# Fitting a minibinder to a DUF4387 domain-containing protein

How can a small helical protein cover a surface where greasy side chains lie beside charged ones? On this target, a DUF4387 domain-containing protein from Dictyoglomus, the site mixes both across several strands and their loops. Burying nonpolar groups is generally favorable, but taking water away from a charge has a cost.

Target sequence: MRHKLIDLAKVIRTKNSGPFILTIDIIFKDSYVYKRLKEIDYFSKVWWAQVYGINLDDVISVIYFDPVSAVKANIKRRVPSGSPGDTDVYGAQQHAPLLEVEIDV

Starting binder sequence: SREARELRAYLSERGGDDIFPAPQRIADLFFGNDDEEKIDEKEINRLLARVRAFFGGDADKVADALTVMAKQV

Modelled complex:
Amino acid sequence: MRHKLIDLAKVIRTKNSGPFILTIDIIFKDSYVYKRLKEIDYFSKVWWAQVYGINLDDVISVIYFDPVSAVKANIKRRVPSGSPGDTDVYGAQQHAPLLEVEIDV
Amino acid sequence: SREARELRAYLSERGGDDIFPAPQRIADLFFGNDDEEKIDEKEINRLLARVRAFFGGDADKVADALTVMAKQV
Repeated sequence: MRHKLIDLAKVIRTKNSGPFILTIDIIFKDSYVYKRLKEIDYFSKVWWAQVYGINLDDVISVIYFDPVSAVKANIKRRVPSGSPGDTDVYGAQQHAPLLEVEIDV
Repeated sequence: SREARELRAYLSERGGDDIFPAPQRIADLFFGNDDEEKIDEKEINRLLARVRAFFGGDADKVADALTVMAKQV
């Protein structure tokens, strides 16, 4: 059955971890769902690159935290927060690519 | 939530135990709220595994507890 990622997640949090690095945390509501998605490596580096429209090399790391049913990604941003062209200085839209994600679980 | 209060109380009463850091530090380490140092993911995983053991192996309770702490940051 298809679900929106935002409906499967207890928390989706983003944070600037430097001028060019965005950290994304997803904590799942249900550890069973988390485990199934981890087993197929659903949140692979390729997946993150596709969702954020970035080069694979700009996905720095993807880390699974089994004790809390969470996945953490660090990606390199093309437009640093606070640059002259950035209309979203504090990253209020940094989780926006995740809003459209649907997962068949 | 009750799970967050129980974890917070447990850690506070046993604070100074070299196995369990202060309650806020676990949340700060996982979410990266301390900009002074890099996140050691292996150490964070070990700490979270001990929290999960406190909850009888229930990762959903760990997630509940950390979610409450994250909202306070």

Every structure and effect described here comes from computer prediction, not measurement.

At the start, binder F30 and F31 in helix 2 lie around target I27, helix 3 runs over target F65 and P67, and helix 4 reaches target K10, V11 and V68. Each step makes substitutions in the parent, the best binder so far. They come in groups, so an outcome belongs to the whole group.

## Helices 3 and 4 and the loop after helix 2

Binder A49 grazes target P67. Binder D60 sits near target D30 and hydrogen-bonds to the target's S31 backbone, while binder D64 forms a salt bridge with target K10. Do A49S, D60E and D64R leave predicted binding unchanged?

No, it drops sharply, and the parent stays. The variant cannot be placed reliably on the target. Turning the lysine's acidic partner into a positive charge may contribute.

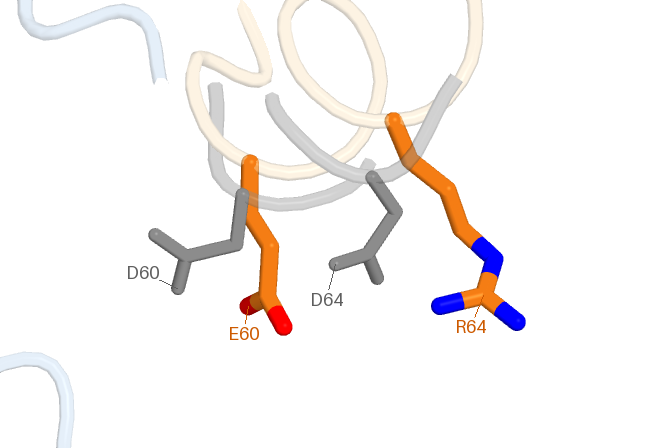
Close-up of binder D60E and D64R, with old side chains gray and new ones orange; target residues, blue in other close-ups, are too distant to be drawn. These views use one predicted model apiece and draw its polar contacts as dashes; some don't hold up in repeat predictions, and the text doesn't count them.

Binder E41 rests on target I63 and F65, binder N45 on target F65, and binder V62 on target P67 and V68. Do E41F, N45D and V62I raise, lower or preserve binding?

They lower predicted binding greatly and are discarded. No dependable arrangement emerges, though a new charge beside the target's phenylalanine is one possible cost.

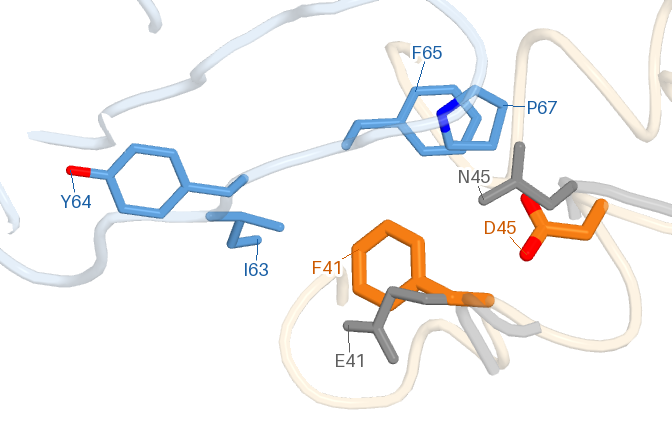
Binder E41F and N45D with target I63, Y64, F65 and P67.

Binder N33 hydrogen-bonds to target R13, binder D60 does so to the target's S31 backbone, and binder T67 touches target K10 and V11. Would N33Q, D60S and T67Y be a move backward?

Yes, modelled binding worsens, so the parent is kept. The variant's placement is too uncertain for contacts to explain why.

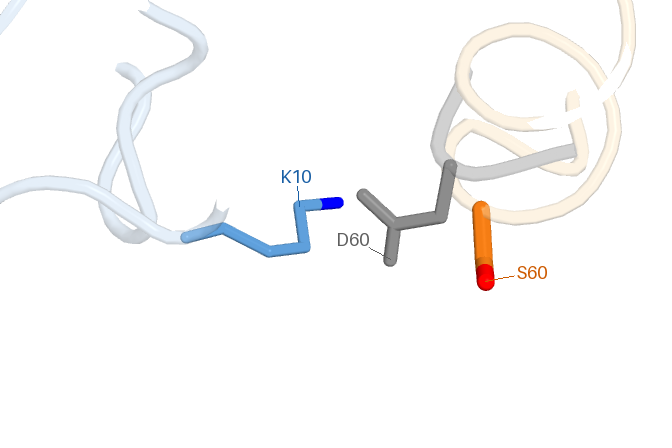
Binder D60S with target K10.

Neither E36, in the binder's loop after helix 2, nor M69, in its helix 4, keeps steady contact with the target. Tighter or looser binding after E36P and M69V?

Tighter, by prediction, and both are carried forward. Binder P36 meets target S17, I21 and N74, while binder V69 has no lasting partner. Binder I39 gains target I63 and binder A70 gains target V11, although some contacts go, including binder N33's hydrogen bond. Proline restricts the backbone and may hold the loop against the target.

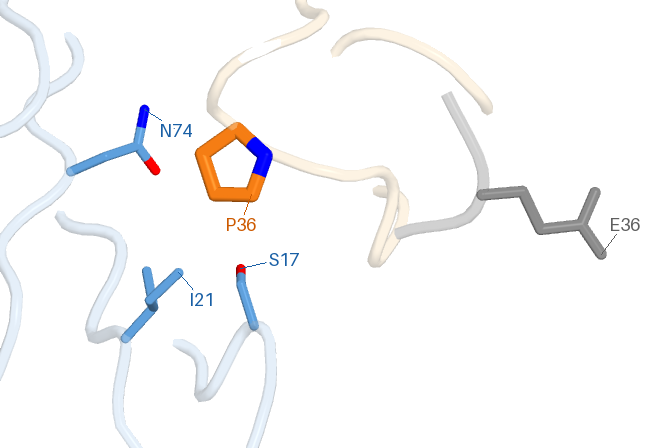
Binder E36P with target S17, I21 and N74.

At the binder's C-terminal end, K71 and V73 have no consistent target contacts. Do K71E and V73I leave binding unchanged?

No, computed binding falls steeply, and neither is kept. With no trustworthy model of the new complex, the loss is unexplained.

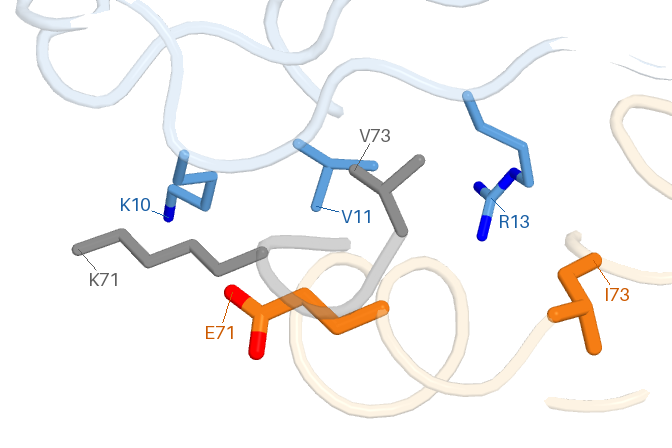
Binder K71E and V73I with target K10, V11 and R13.

## Helix 2 and its surroundings

Binder Q24 in helix 2 has no steady partner, binder E41 now lies against target I63, and binder A63 in helix 4 touches target K10 and V68. Do Q24E, E41F and A63R raise, lower or preserve binding?

They raise predicted binding, giving a new parent. Binder R63 hydrogen-bonds to the target's K29 backbone and lies along target S31 and V68. Binder F41 only brushes target I63 and F65, and binder E24 remains unengaged. The binder also shifts, bringing its I26 onto target F65 and its F30 onto target I63. Arginine's reach or the new seating may help. E41F also appeared in a losing group, so its company seems to matter.

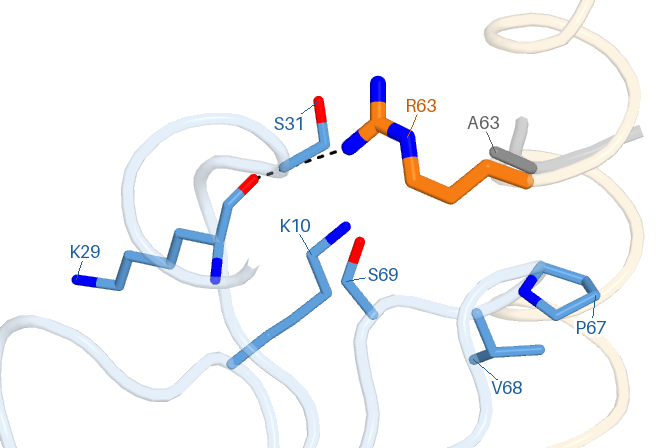
Binder A63R with target K10, K29, S31, P67, V68 and S69.

Binder F30 presses against target I63, F65 and K72, making a backbone hydrogen bond to that lysine, which binder I39 also touches. Binder R63 meets target K29, S31 and V68. Would F30Y, I39Y and R63A set this binder back?

Yes, predicted binding becomes much worse, and the parent stands. No clear binding geometry is found. Tyrosine at position 30 may force a hydroxyl into a largely nonpolar contact.

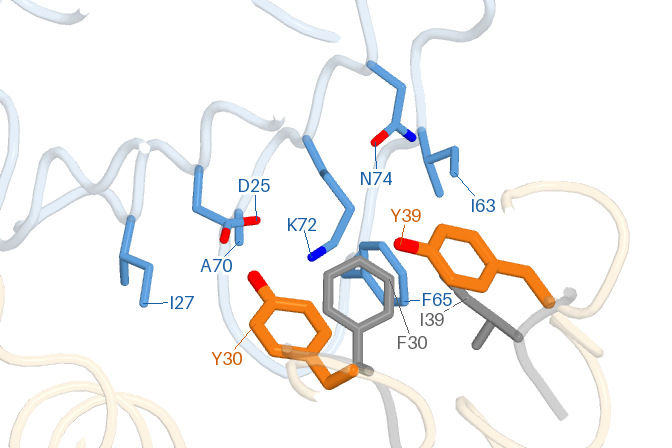
Binder F30Y and I39Y with target residues including I63, F65 and K72.

Binder F31 covers target D25, I27 and A70 and makes a backbone hydrogen bond to target K15. Binder E37 touches target I60, and binder I44 touches target F65. Tighter or looser after F31A, E37P and I44V?

Far looser, the prediction says, so the group is dropped. The new contacts are uncertain, but shrinking F31 and I44 plausibly leaves nonpolar target surface uncovered.

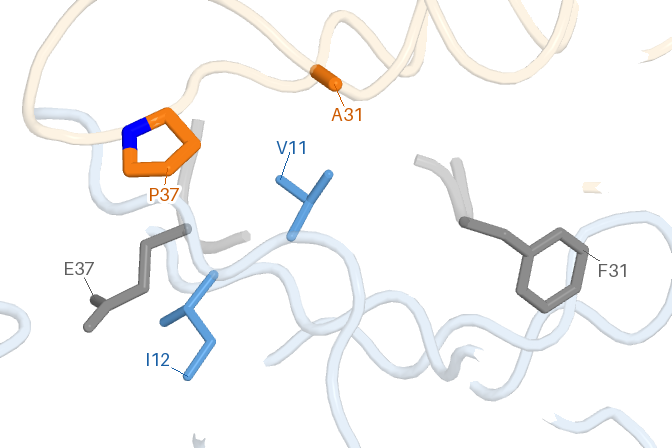
Binder F31A and E37P with target V11 and I12.

Binder A27 in helix 2 makes no regular target contact, and binder V73 just reaches target R13. Do A27V and V73I leave binding unchanged?

No, modelled binding goes down a long way, and the parent remains. Neither new side chain engages the target. Binder R63 loses target S31, and binder A70 loses its backbone hydrogen bond to target R13, suggesting that added bulk indirectly disturbs helix 4.

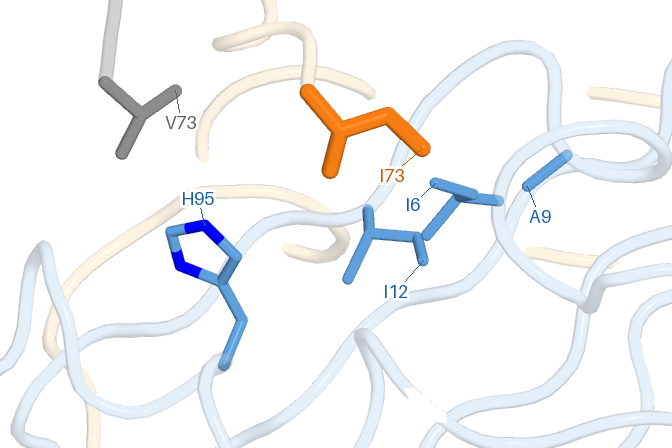
Binder V73I with target I6, A9, I12 and H95.

Binder P23, A53 and A59, in helices 2, 3 and 4 respectively, all lack steady target contacts. Do P23L, A53K and A59E raise, lower or preserve binding?

They raise predicted binding greatly, and all pass into the parent. The new residues also lack steady contacts. Elsewhere, binder F31 gains target V68 and binder F41 settles onto target F65, while binder P36 loses target S17 and binder L48 loses target F65. The benefit is presumably indirect: leucine generally suits a helix better than proline and may adjust how helix 2 sits.

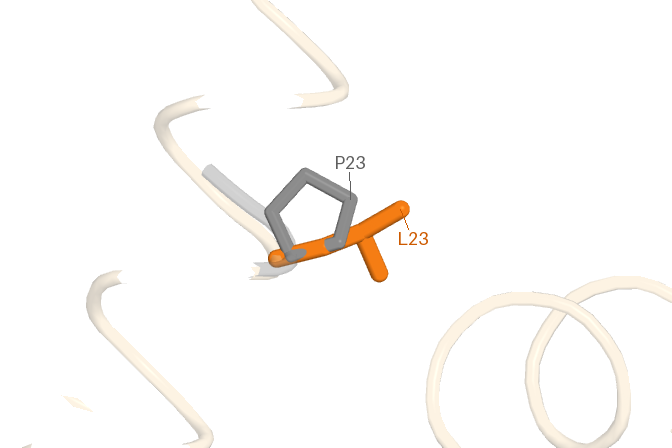
Binder P23L, with no target residue near enough to be drawn.

## Binder position 63 and the target loop around V68

Binder F41 lies on target F65, binder R63 lies on target S31 and V68, and binder V69 has no steady partner. Would restoring the starting residues with F41E, R63A and V69M be a move backward?

Yes, expected binding weakens, and the parent is retained. Binder E41 and M69 make no lasting contact, and binder A63 only skims target K10, P67 and V68. Binder D64 and T67 gain polar links to target K10, but these apparently cannot make up for the lost packing.

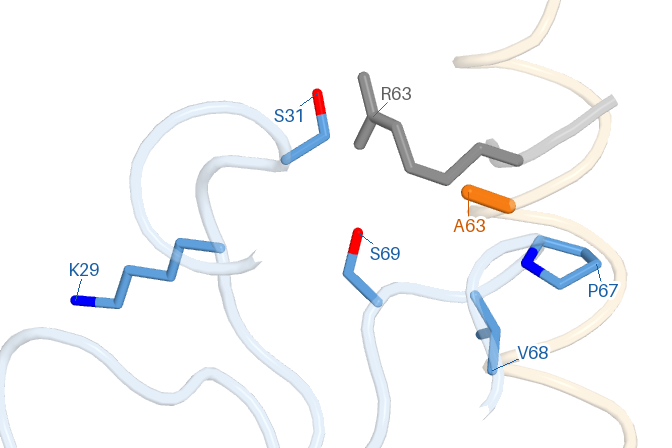
Binder R63A with target K29, S31, P67, V68 and S69.

Along helix 4, binder R63 touches target S31 and V68, and binder K71 now rests on target K10 and V11. Tighter or looser after R63G and K71M?

Looser, as computed, so neither is adopted. Binder G63 grazes target P67 and V68, and binder M71 grazes target V11 and R13. Thinner contact, or glycine's tendency to destabilize a helix, could account for this.

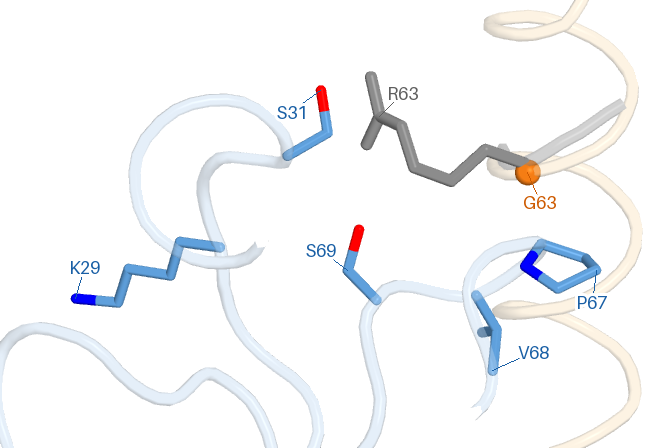
Binder R63G with target K29, S31, P67, V68 and S69.

Binder P36 contacts target N74, and binder R63 contacts target S31 and V68. Do P36E and R63A leave binding unchanged?

Yes, predicted binding is about the same, and the parent stays. Binder E36 lies against target S61 and I63, while binder A63 lightly touches target P67 and V68. Binder N33 gains a backbone hydrogen bond to target K72, and binder D64 and T67 bond to target K10. These gains may offset the losses, and neither P36 nor R63 appears indispensable.

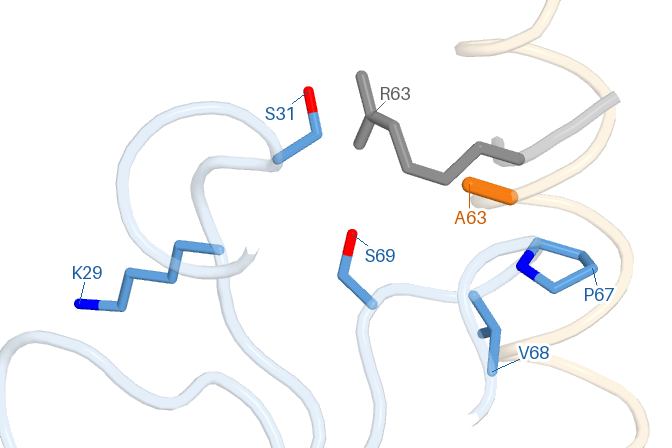
Binder R63A beside target K29, S31, P67, V68 and S69.

## Helix 4 and the target's strands

Binder F41 touches target F65, binder L66 spans target P67 and V68, and binder A70 makes a backbone hydrogen bond to target R13. Do F41M, L66I and A70Q raise, lower or preserve binding?

They lower modelled binding severely and are set aside. Binder M41 keeps target F65, and binder Q70 hydrogen-bonds to target R13 and touches target I27. However, binder I66 retains only target V68, and binder R63 leaves target S31. Branching near the backbone at 66 or bulk at 70 may unseat helix 4.

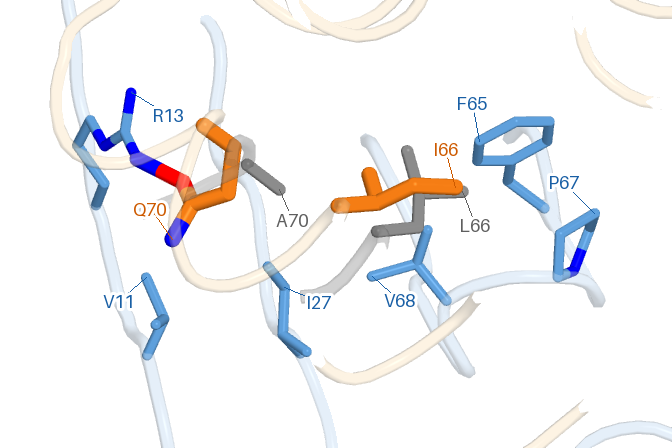
Binder A70Q and L66I with target V11, R13, I27, F65, P67 and V68.

Binder N33 brushes target K15, binder T67 rests on target K10, and binder A70 has its backbone hydrogen bond to target R13. Would N33W, T67V and A70R be a setback?

Yes, a large one for predicted binding, and the parent continues. Binder W33 finds no steady partner, while binder V67 still touches target K10. Binder R70 reaches target I27 but sits close to target R13, so repulsion between positive charges is a likely contributor.

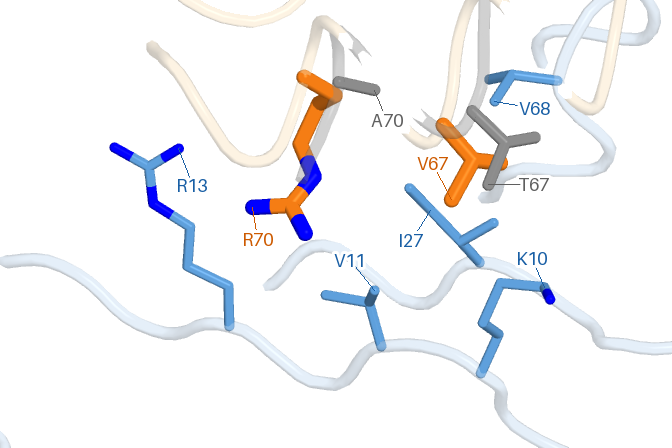
Binder A70R and T67V with target K10, V11, R13, I27 and V68.

Binder P36 meets target N74, binder R63 meets target S31 and V68, and binder L66 covers target P67 and V68. Tighter or looser after P36I, R63E and L66H?

Much looser in the prediction, leaving the parent in place. Binder I36 spreads over target S61, I63, K72 and N74, and binder E63 hydrogen-bonds to target S69. Yet binder H66 keeps only target V68, and binder F41 trades target F65 for I63. The lost nonpolar contacts may be worth more than those gained.

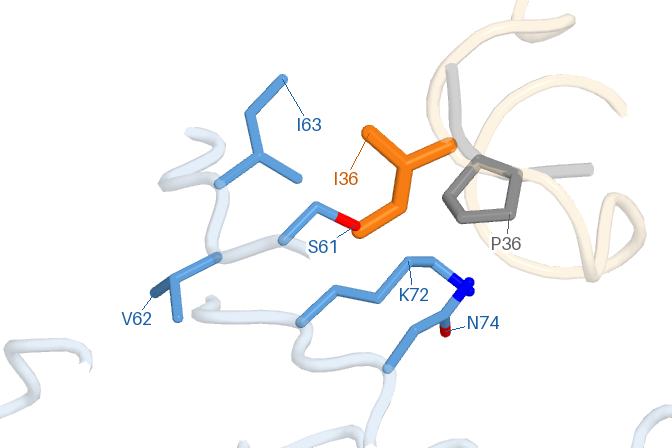
Binder P36I with target S61, V62, I63, K72 and N74.

Binder R63 lies along target S31 and V68, and binder K71 along target K10 and V11. Do R63F and K71E leave binding unchanged?

No, computed binding goes down, and neither is kept. Binder F63 touches target V68 and S69, and binder E71 forms a salt bridge with target K10. That charge pair may not repay the loss of contact with target S31 and V11.

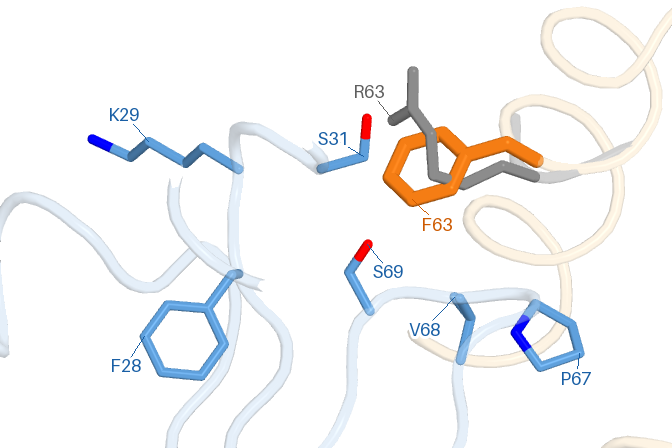
Binder R63F with target F28, K29, S31, P67, V68 and S69.

Binder F31 sits on target D25, I27, V68 and A70, with a backbone hydrogen bond to target K15. Binder L48 touches target P67, and binder K71 touches target K10 and V11. Do F31D, L48I and K71Q raise, lower or preserve binding?

They lower predicted binding drastically, and the parent holds. The complex cannot be modelled with confidence. Aspartate at 31 would remove the ring and bring a negative charge toward target D25, both plausible penalties.

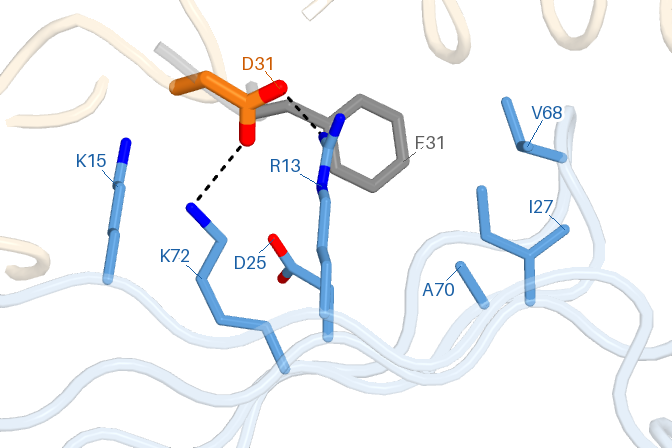
Binder F31D with target R13, K15, D25, I27, V68, A70 and K72.

## The whole interface

The best design comes from the tenth step and is predicted to bind far better than the start. It carries P23L, Q24E, E36P, E41F, A53K, A59E, A63R and M69V.

Final binder sequence: SREARELRAYLSERGGDDIFPALERIADLFFGNDDPEKIDFKEINRLLARVRKFFGGDEDKVRDALTVVAKQV

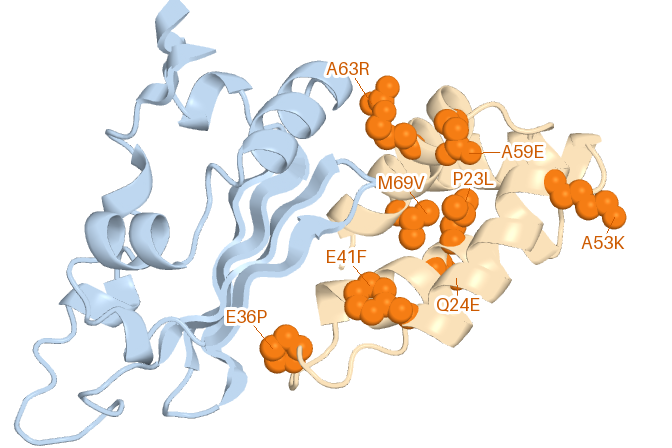
The final complex, with the target pale blue, the binder pale orange and side chains that differ from the start as orange spheres.

The predictions favor a nonpolar center. Phenylalanines at binder positions 30 and 31 cover the target's strands, with backbone hydrogen bonds to target K72 and K15. Hydrophobic side chains at binder 26, 41 and 44 surround target F65, and leucines at binder 48 and 66 cover target P67.

At the edges, they favor a small residue at binder 70, beside target R13, and retain binder T67 and K71 against target K10. Binder P36 and R63 suit their surroundings, although glutamate and alanine together serve about as well. Away from the contact surface, the helix-friendly binder residues L23, K53 and E59 are favored as a group.

No substitution is tested alone, so the cautions are inferences. The predictions argue against shrinking or charging binder F31, adding bulk or positive charge beside target R13, and giving up packing around target F65, P67 and V68 in exchange for salt bridges at the rim.